The target is a Toprim domain-containing protein from Archaea. Its sequence: MHSKGRANGSNDPNKRFMLAGQSIGDERRRNRELNCPILVEGKRDKIALESLGFTGTIEVLNRGWNIERVVTLLFEVYGTRNKIDGGAVISVLMDWDRTGGRLQRRIVDLFESFDMKVSQETRTVLMKALKPETRVVESLKGLGYALLPYIEDYDSEI

The binder is a 66-residue minibinder that starts as: MSLTPEERARNRRFARFIARNTPEDLAQMLRDFINSPDYDPDGLDDTLDFIARVAEARAKKVAELL

In silico complex, binder last:
Amino acid sequence: MHSKGRANGSNDPNKRFMLAGQSIGDERRRNRELNCPILVEGKRDKIALESLGFTGTIEVLNRGWNIERVVTLLFEVYGTRNKIDGGAVISVLMDWDRTGGRLQRRIVDLFESFDMKVSQETRTVLMKALKPETRVVESLKGLGYALLPYIEDYDSEI
Amino acid sequence: MSLTPEERARNRRFARFIARNTPEDLAQMLRDFINSPDYDPDGLDDTLDFIARVAEARAKKVAELL
């Protein structure tokens, strides 16, 4: 568990899906148990996470408001630190294609300008483990058949 | 200039409540969502829930100043 960054370079699809599923499972647990929201770009991304069993708050970026407004409102709602464990107050999960990467960096920079502690841990794992299959959050719905066994194995043990 | 500390605190709380809970600002957030080029009516309930969370956060902050 502590070696989340060690998935690089694996050609074993089962190992890649295991690492991705464990990270999603850990995120799903934090989302549920720590009331830690996860911010995605749009409704289809939210639906994808719901299809993977997320039951806590999933915040959506695209609502017709500019990004700076959304970040300010999220700061007003959530503050700077998770109220249960003092950790990350929000997890940011934009797509990991070129456009998504620019968006991720922009949003994280804005959050950090408010002294908000953010998590990018799951996105980092997904980018490394799932790049051959997808670069977008929305597509995780279609990968549920491969991911869910690992997600449920990890999250059901906590 | 004879306001008591209590009266000053009350006035400050009231001013902050008004500034942070203006119905017009909340209504504008909803209008901006509805008028977005990418408007999706299936997202209306989610956006109303988010606006409600903003309103709740602002109300709690006012209560903390009381």

The site on the target combines a loop carrying R63, G64 and W65 with a hydrophobic helical patch of L73, L74 and V77. Around them lie the basic K43, K46 and R69 and the acidic E59 and E76. All structures and binding effects described here are computed, and none is measured. Each step mutates the baseline, meaning the best binder so far.

On the binder's first helix, D25 forms a salt bridge with target R69 and F33 rests on target R63. On the second, R53 pairs with target E59, touches V77 and sits near the like-charged R63. How does D25H+F33W+R53I compare with the starting design?

It is predicted to bind far worse and is discarded. No reliable binding pose emerges, so the new contacts are unknown, but removing salt bridges from both helices is a plausible cause.

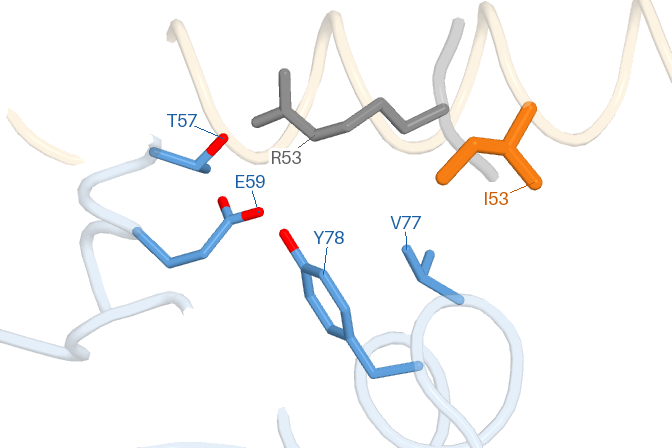
R53I laid onto the earlier pose near target T57, E59, V77 and Y78, with the old side chain gray, the new one orange and target residues blue. Here and below, any dashes link polar atoms that lie close in one sampled model; the description keeps to bonds found in a majority of the models.

Binder D46, on the second helix, pairs with target K46 and R63, while F33 leans on target R63 and R53 pairs with target E59. Would F33I+D46E+R53P change binding?

Yes, predicted binding is much weaker, and the baseline stays. The variant cannot be placed with confidence. Proline probably distorts the second helix as well as removing a salt bridge, though its effect is not isolated.

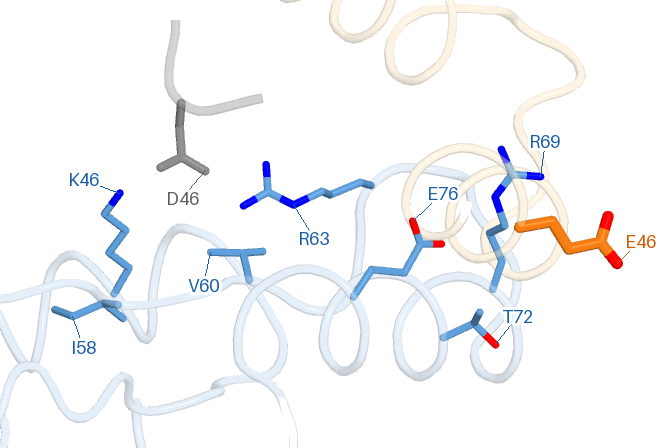
D46E laid onto the earlier pose, with target residues including K46 and R63.

Binder F33 touches target R63. On the second helix, G43 has no lasting contact, and T47 hydrogen-bonds to target R63 and lies against W65. With F33Y+G43D+T47V, does binding drop, hold or climb?

It is predicted to climb, and this variant becomes the baseline. Y33 and V47 both lie against target R63 and W65. D43 touches target K43 and forms a salt bridge with R63, which binder D46 gives up, and binder R53 gains a hydrogen bond to target Y78. An acid beside basic residues and a nonpolar valine beside tryptophan may both help.

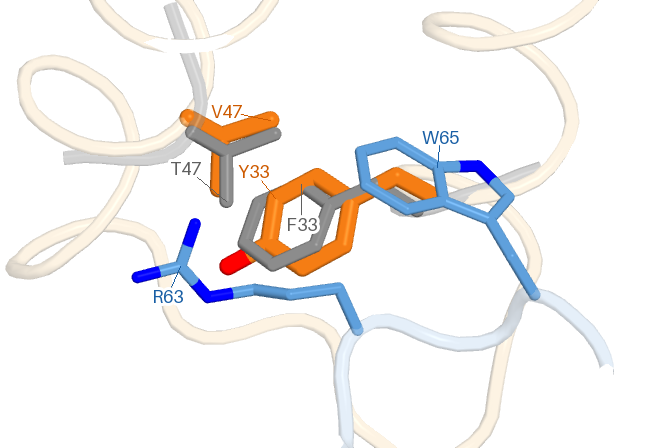
T47V and F33Y with target R63 and W65.

Binder F14 and A27, on the first helix, make no stable contact with the target. Does F14M+A27R lose or gain affinity?

It gains predicted affinity, and both mutations are carried forward. Neither new side chain engages the target, although binder M29 now touches target R69. The contacts offer no direct explanation.

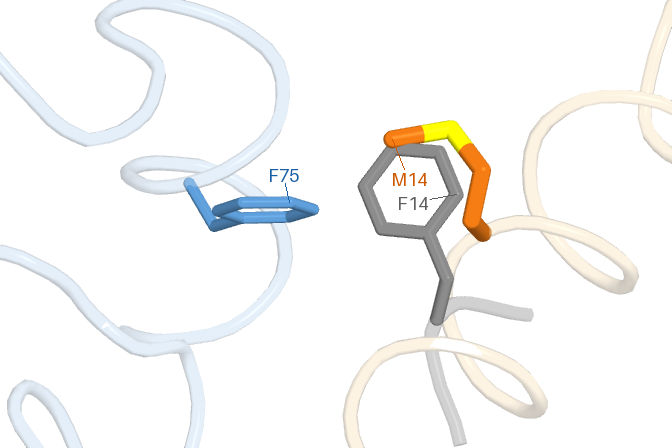
F14M near target F75, with the old binder laid onto the new pose.

Binder F17 and L26 on the first helix, and A55 on the second, also lack regular target contacts. What does F17Q+L26A+A55I do to recognition of the target?

Predicted recognition suffers badly, and the baseline is kept. No dependable pose is found. Replacing large hydrophobic side chains with a polar one and a small one may undermine the binder's own fold.

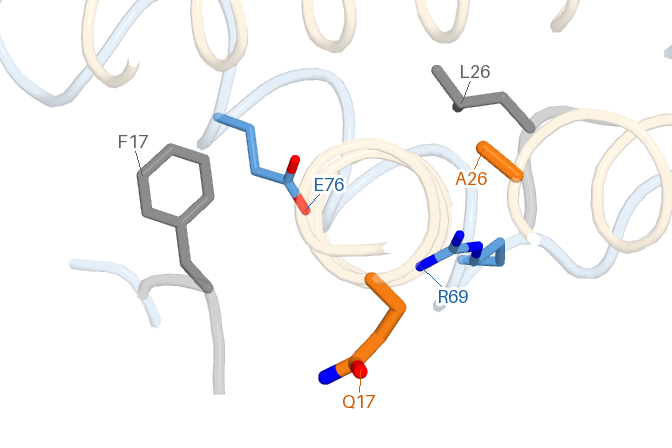
F17Q and L26A laid onto the earlier pose, with target R69 and E76.

Binder V54, on the second helix, sits on target L73 and V77. S36, in the loop, grazes target R63 and G64, and F17 has no lasting contact. In which direction does F17V+S36R+V54Y push binding?

Sharply downward in the prediction, so it is dropped. Y54 keeps the old partners and hydrogen-bonds to target E76, and R36 touches target G64. However, binder D25 and M29 lose target R69, and Y33 loses target R63. The bulky tyrosine may prop the interface apart, or V17 may weaken the fold.

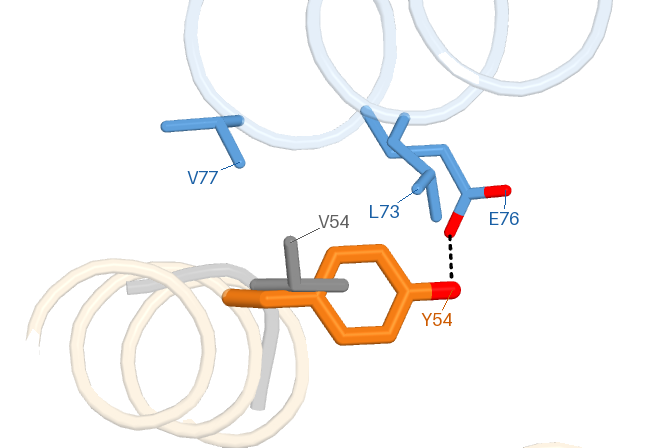
V54Y with target L73, E76 and V77.

On the second helix, binder F50 nestles among target E59, W65, L73 and L74, while D42 only brushes target K43. How does D42T+F50D measure up to the baseline?

It is predicted to fall far short and is not kept. The pose is uncertain, but trading an aromatic ring for a carboxylate in a mostly hydrophobic spot, beside the target's acidic E59, is probably costly.

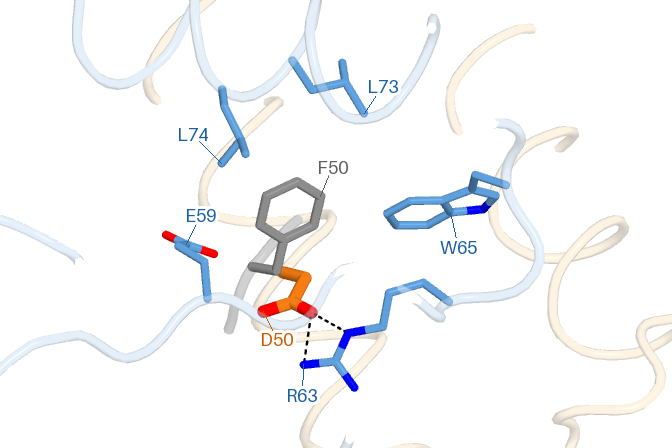
F50D with target E59, R63, W65, L73 and L74.

Binder D43 touches target K43 and pairs with R63, F50 covers the patch around target W65 and L73, and R20, on the first helix, has no stable target partner. Would R20E+D43V+F50R bind any differently?

Yes, far more weakly by prediction, leaving the baseline unchanged. There is no trustworthy pose. Valine cannot keep the salt bridge, and arginine, though it could in principle pair with target E59, is probably a poor substitute for the ring.

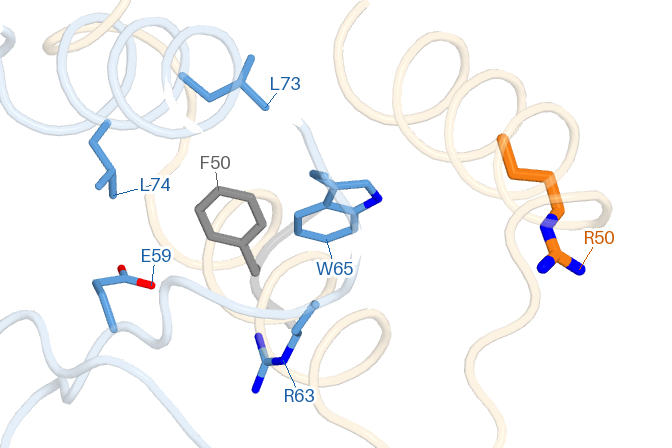
F50R laid onto the earlier pose, with target E59, R63, W65, L73 and L74.

Binder E6, early in the first helix, does not engage the target, D42 skims target K43, and F50 occupies the hydrophobic patch. Does binding rise, fall or hold with E6Y+D42Q+F50H?

It is expected to fall steeply, and the variant is set aside. Its placement is unreliable. Histidine keeps a ring but is smaller and more polar, which suggests that a ring alone is not enough here.

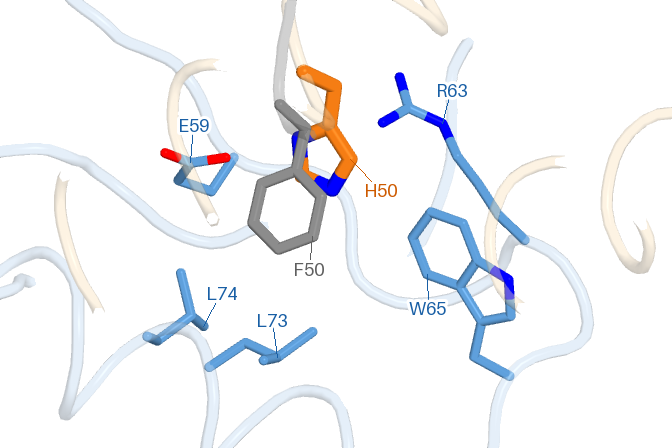
F50H laid onto the earlier pose, with target E59, R63, W65, L73 and L74.

Binder M29, on the first helix, lies against target W65, R69 and L73, with a backbone hydrogen bond to W65. F17 and R20 have no regular target partners. Is affinity gained or lost with F17M+R20Y+M29E?

Predicted affinity is lost, so the baseline stands. E29 keeps the hydrogen bond and adds a salt bridge to target R69, but no longer touches L73. The charge pair may not repay the lost hydrophobic contact, and F17M could also contribute.

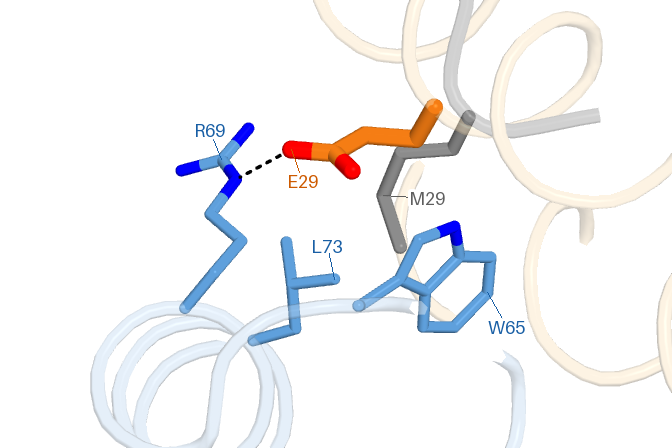
M29E with target W65, R69 and L73.

Binder A9, R16 and R20 lie along the first helix without holding on to the target. How does A9E+R16E+R20E affect recognition?

Predicted recognition looks essentially the same, and the mutations are not adopted. None of the glutamates engages the target, so these positions seem to tolerate negative charge. That also makes R20E an unlikely cause of the earlier loss with D43V+F50R.

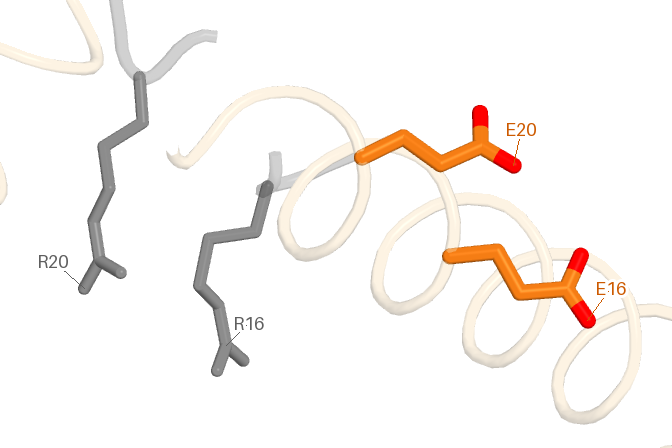
R20E and R16E, with the old binder laid onto the new pose and no target residue close enough to draw.

Binder F50 contacts target E59, W65, L73 and L74, R53 pairs with that same E59, and E6 has no target partner. Which way does E6H+F50N+R53V move binding?

Far downward in the model, so the baseline remains. N50 hydrogen-bonds to target E59 and touches L73 and V77, and V53 also meets target V77. The binder shifts, its D25 losing target R69 and its M29 losing target L73. A hydrogen bond apparently cannot replace the ring and the salt bridge together.

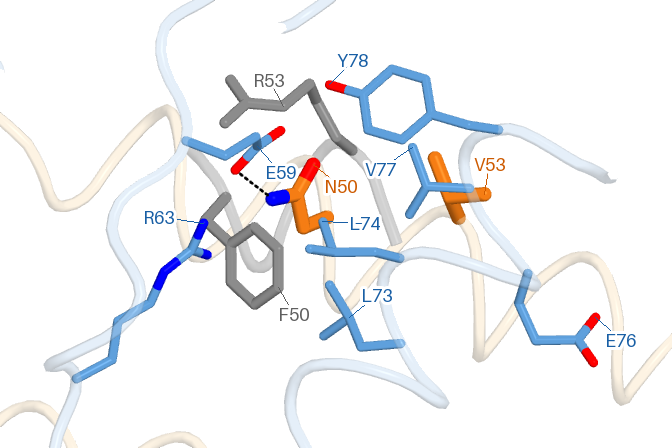
F50N and R53V with target residues including E59, L73 and V77.

On the second helix, binder D43 touches target K43 and pairs with R63, D46 pairs with target K46, and A52 makes no stable contact. How does D43S+D46F+A52L fare against the baseline?

It is predicted to do much worse and is discarded. S43 hardly reaches target K43, F46 rests on that lysine, and binder D38 loses its hydrogen bond to the backbone of target G64. The likely cost is leaving this basic region without its salt bridges.

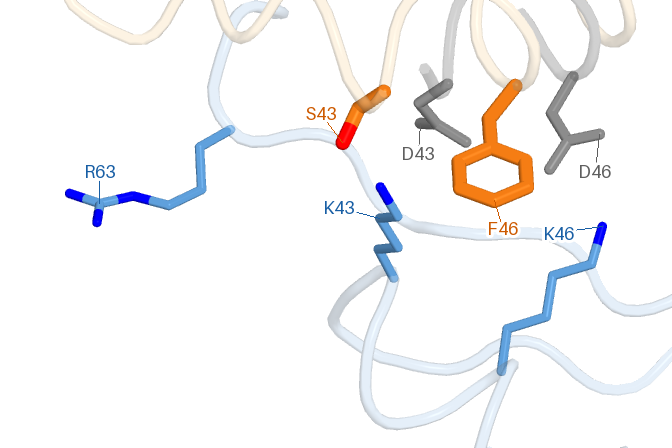
D46F and D43S with target K43, K46 and R63.

Binder D25 and R53 form salt bridges with target R69 and E59, respectively. Would D25W+R53N alter binding?

Yes, predicted binding is weaker, and the baseline is retained. W25 settles against target L73, while N53 only skims target V77. The added hydrophobic contact seems not to make up for the lost charge pairs.

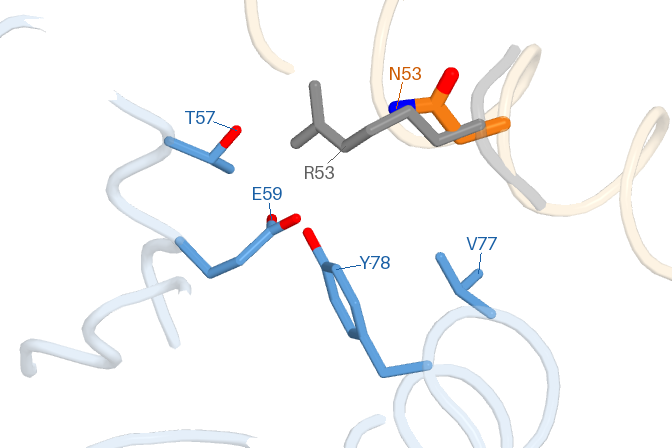
R53N with target T57, E59, V77 and Y78.

In the binder's loop, D38 touches target R63 and hydrogen-bonds to the backbone of G64. Binder D43 pairs with target R63, and F50 sits on the hydrophobic patch. Does binding hold, climb or drop with D38R+D43W+F50V?

The prediction is a large drop, so nothing is kept. No convincing pose is found. The variant removes acids around target R63, adds a positive charge there and shrinks F50, and any of these could be responsible.

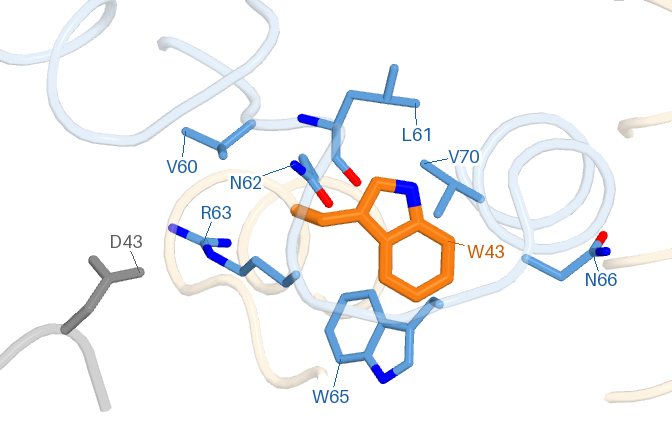
D43W laid onto the earlier pose, with target residues including N62, R63 and W65.

Binder Y33 lies against target R63 and W65, while R10 and R20, on the same helix, make no lasting target contact. What is the effect of R10Y+R20M+Y33Q on recognition?

Modelled recognition suffers greatly, and the baseline stays. Q33 keeps target W65 but loses R63. Binder D38 lets go of target R63 and G64, and D25 loses target R69. The aromatic ring may help seat the binder against the target's loop, though Y33Q is not tested alone.

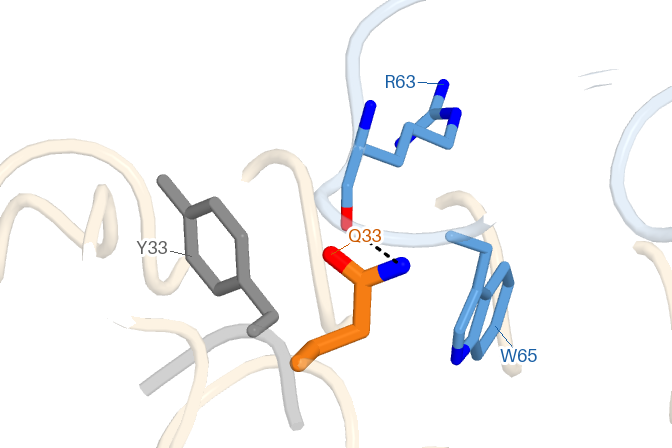
Y33Q with target R63 and W65.

Binder R16 and I34 on the first helix, and D45 on the second, have no stable target contacts. In which direction does R16E+I34L+D45A push binding?

Upward, by prediction, and it becomes the baseline. The new residues do not engage the target either, while binder D38 gains target N62 and M29 loses target R69. Leucine and alanine favor helices and may steady the binder, but the contacts do not explain the gain.

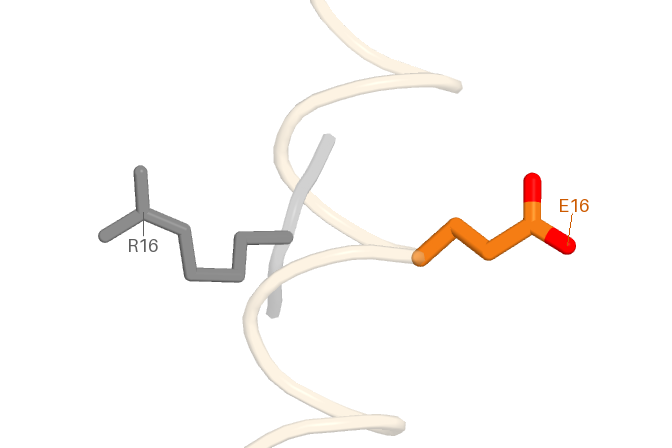
R16E, with the old binder laid onto the new pose and no target residue close enough to draw.

The best design overall carries F14M+R16E+A27R+F33Y+I34L+G43D+D45A+T47V. It has a confidently modelled interface and is predicted to bind far better than the start. Its sequence: MSLTPEERARNRRMAEFIARNTPEDLRQMLRDYLNSPDYDPDDLADVLDFIARVAEARAKKVAELL

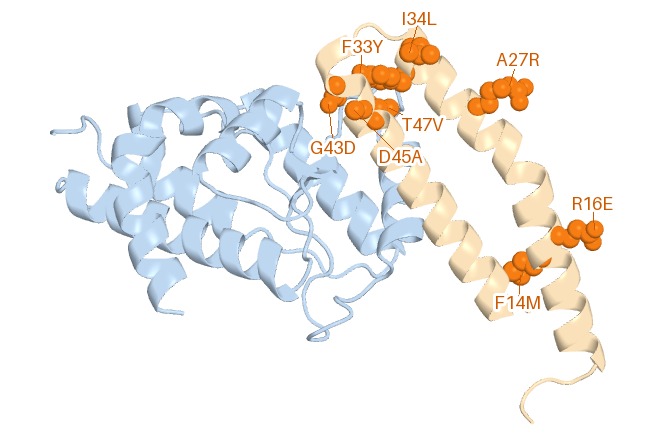
The whole final complex, with the target pale blue, the binder pale orange and side chains that differ from the start as orange spheres.

What does this target want from a binder?

The predictions favor a hydrophobic center, with binder M29, V47, F50 and V54 covering the target's W65, L73 and L74. Phenylalanine at 50 has the most support, since every variant replacing it does far worse, albeit always alongside other mutations. Against the target's loop, they favor an aromatic residue at binder position 33 and an aspartate at 38. Around the center, they favor complementary charges: binder D25, D43 and D46 opposite target R69, R63 and K46, and binder R53 and R58 opposite target E59 and E76.

They argue against charged, polar or small residues at binder position 50, against giving up salt bridges and, more tentatively, against bulk at 54, an acid at 29 or proline in the second helix. Positions outside the interface matter too: binder positions 9, 16 and 20 appear to accept glutamate, whereas F17 and L26 may support the fold and are probably best preserved.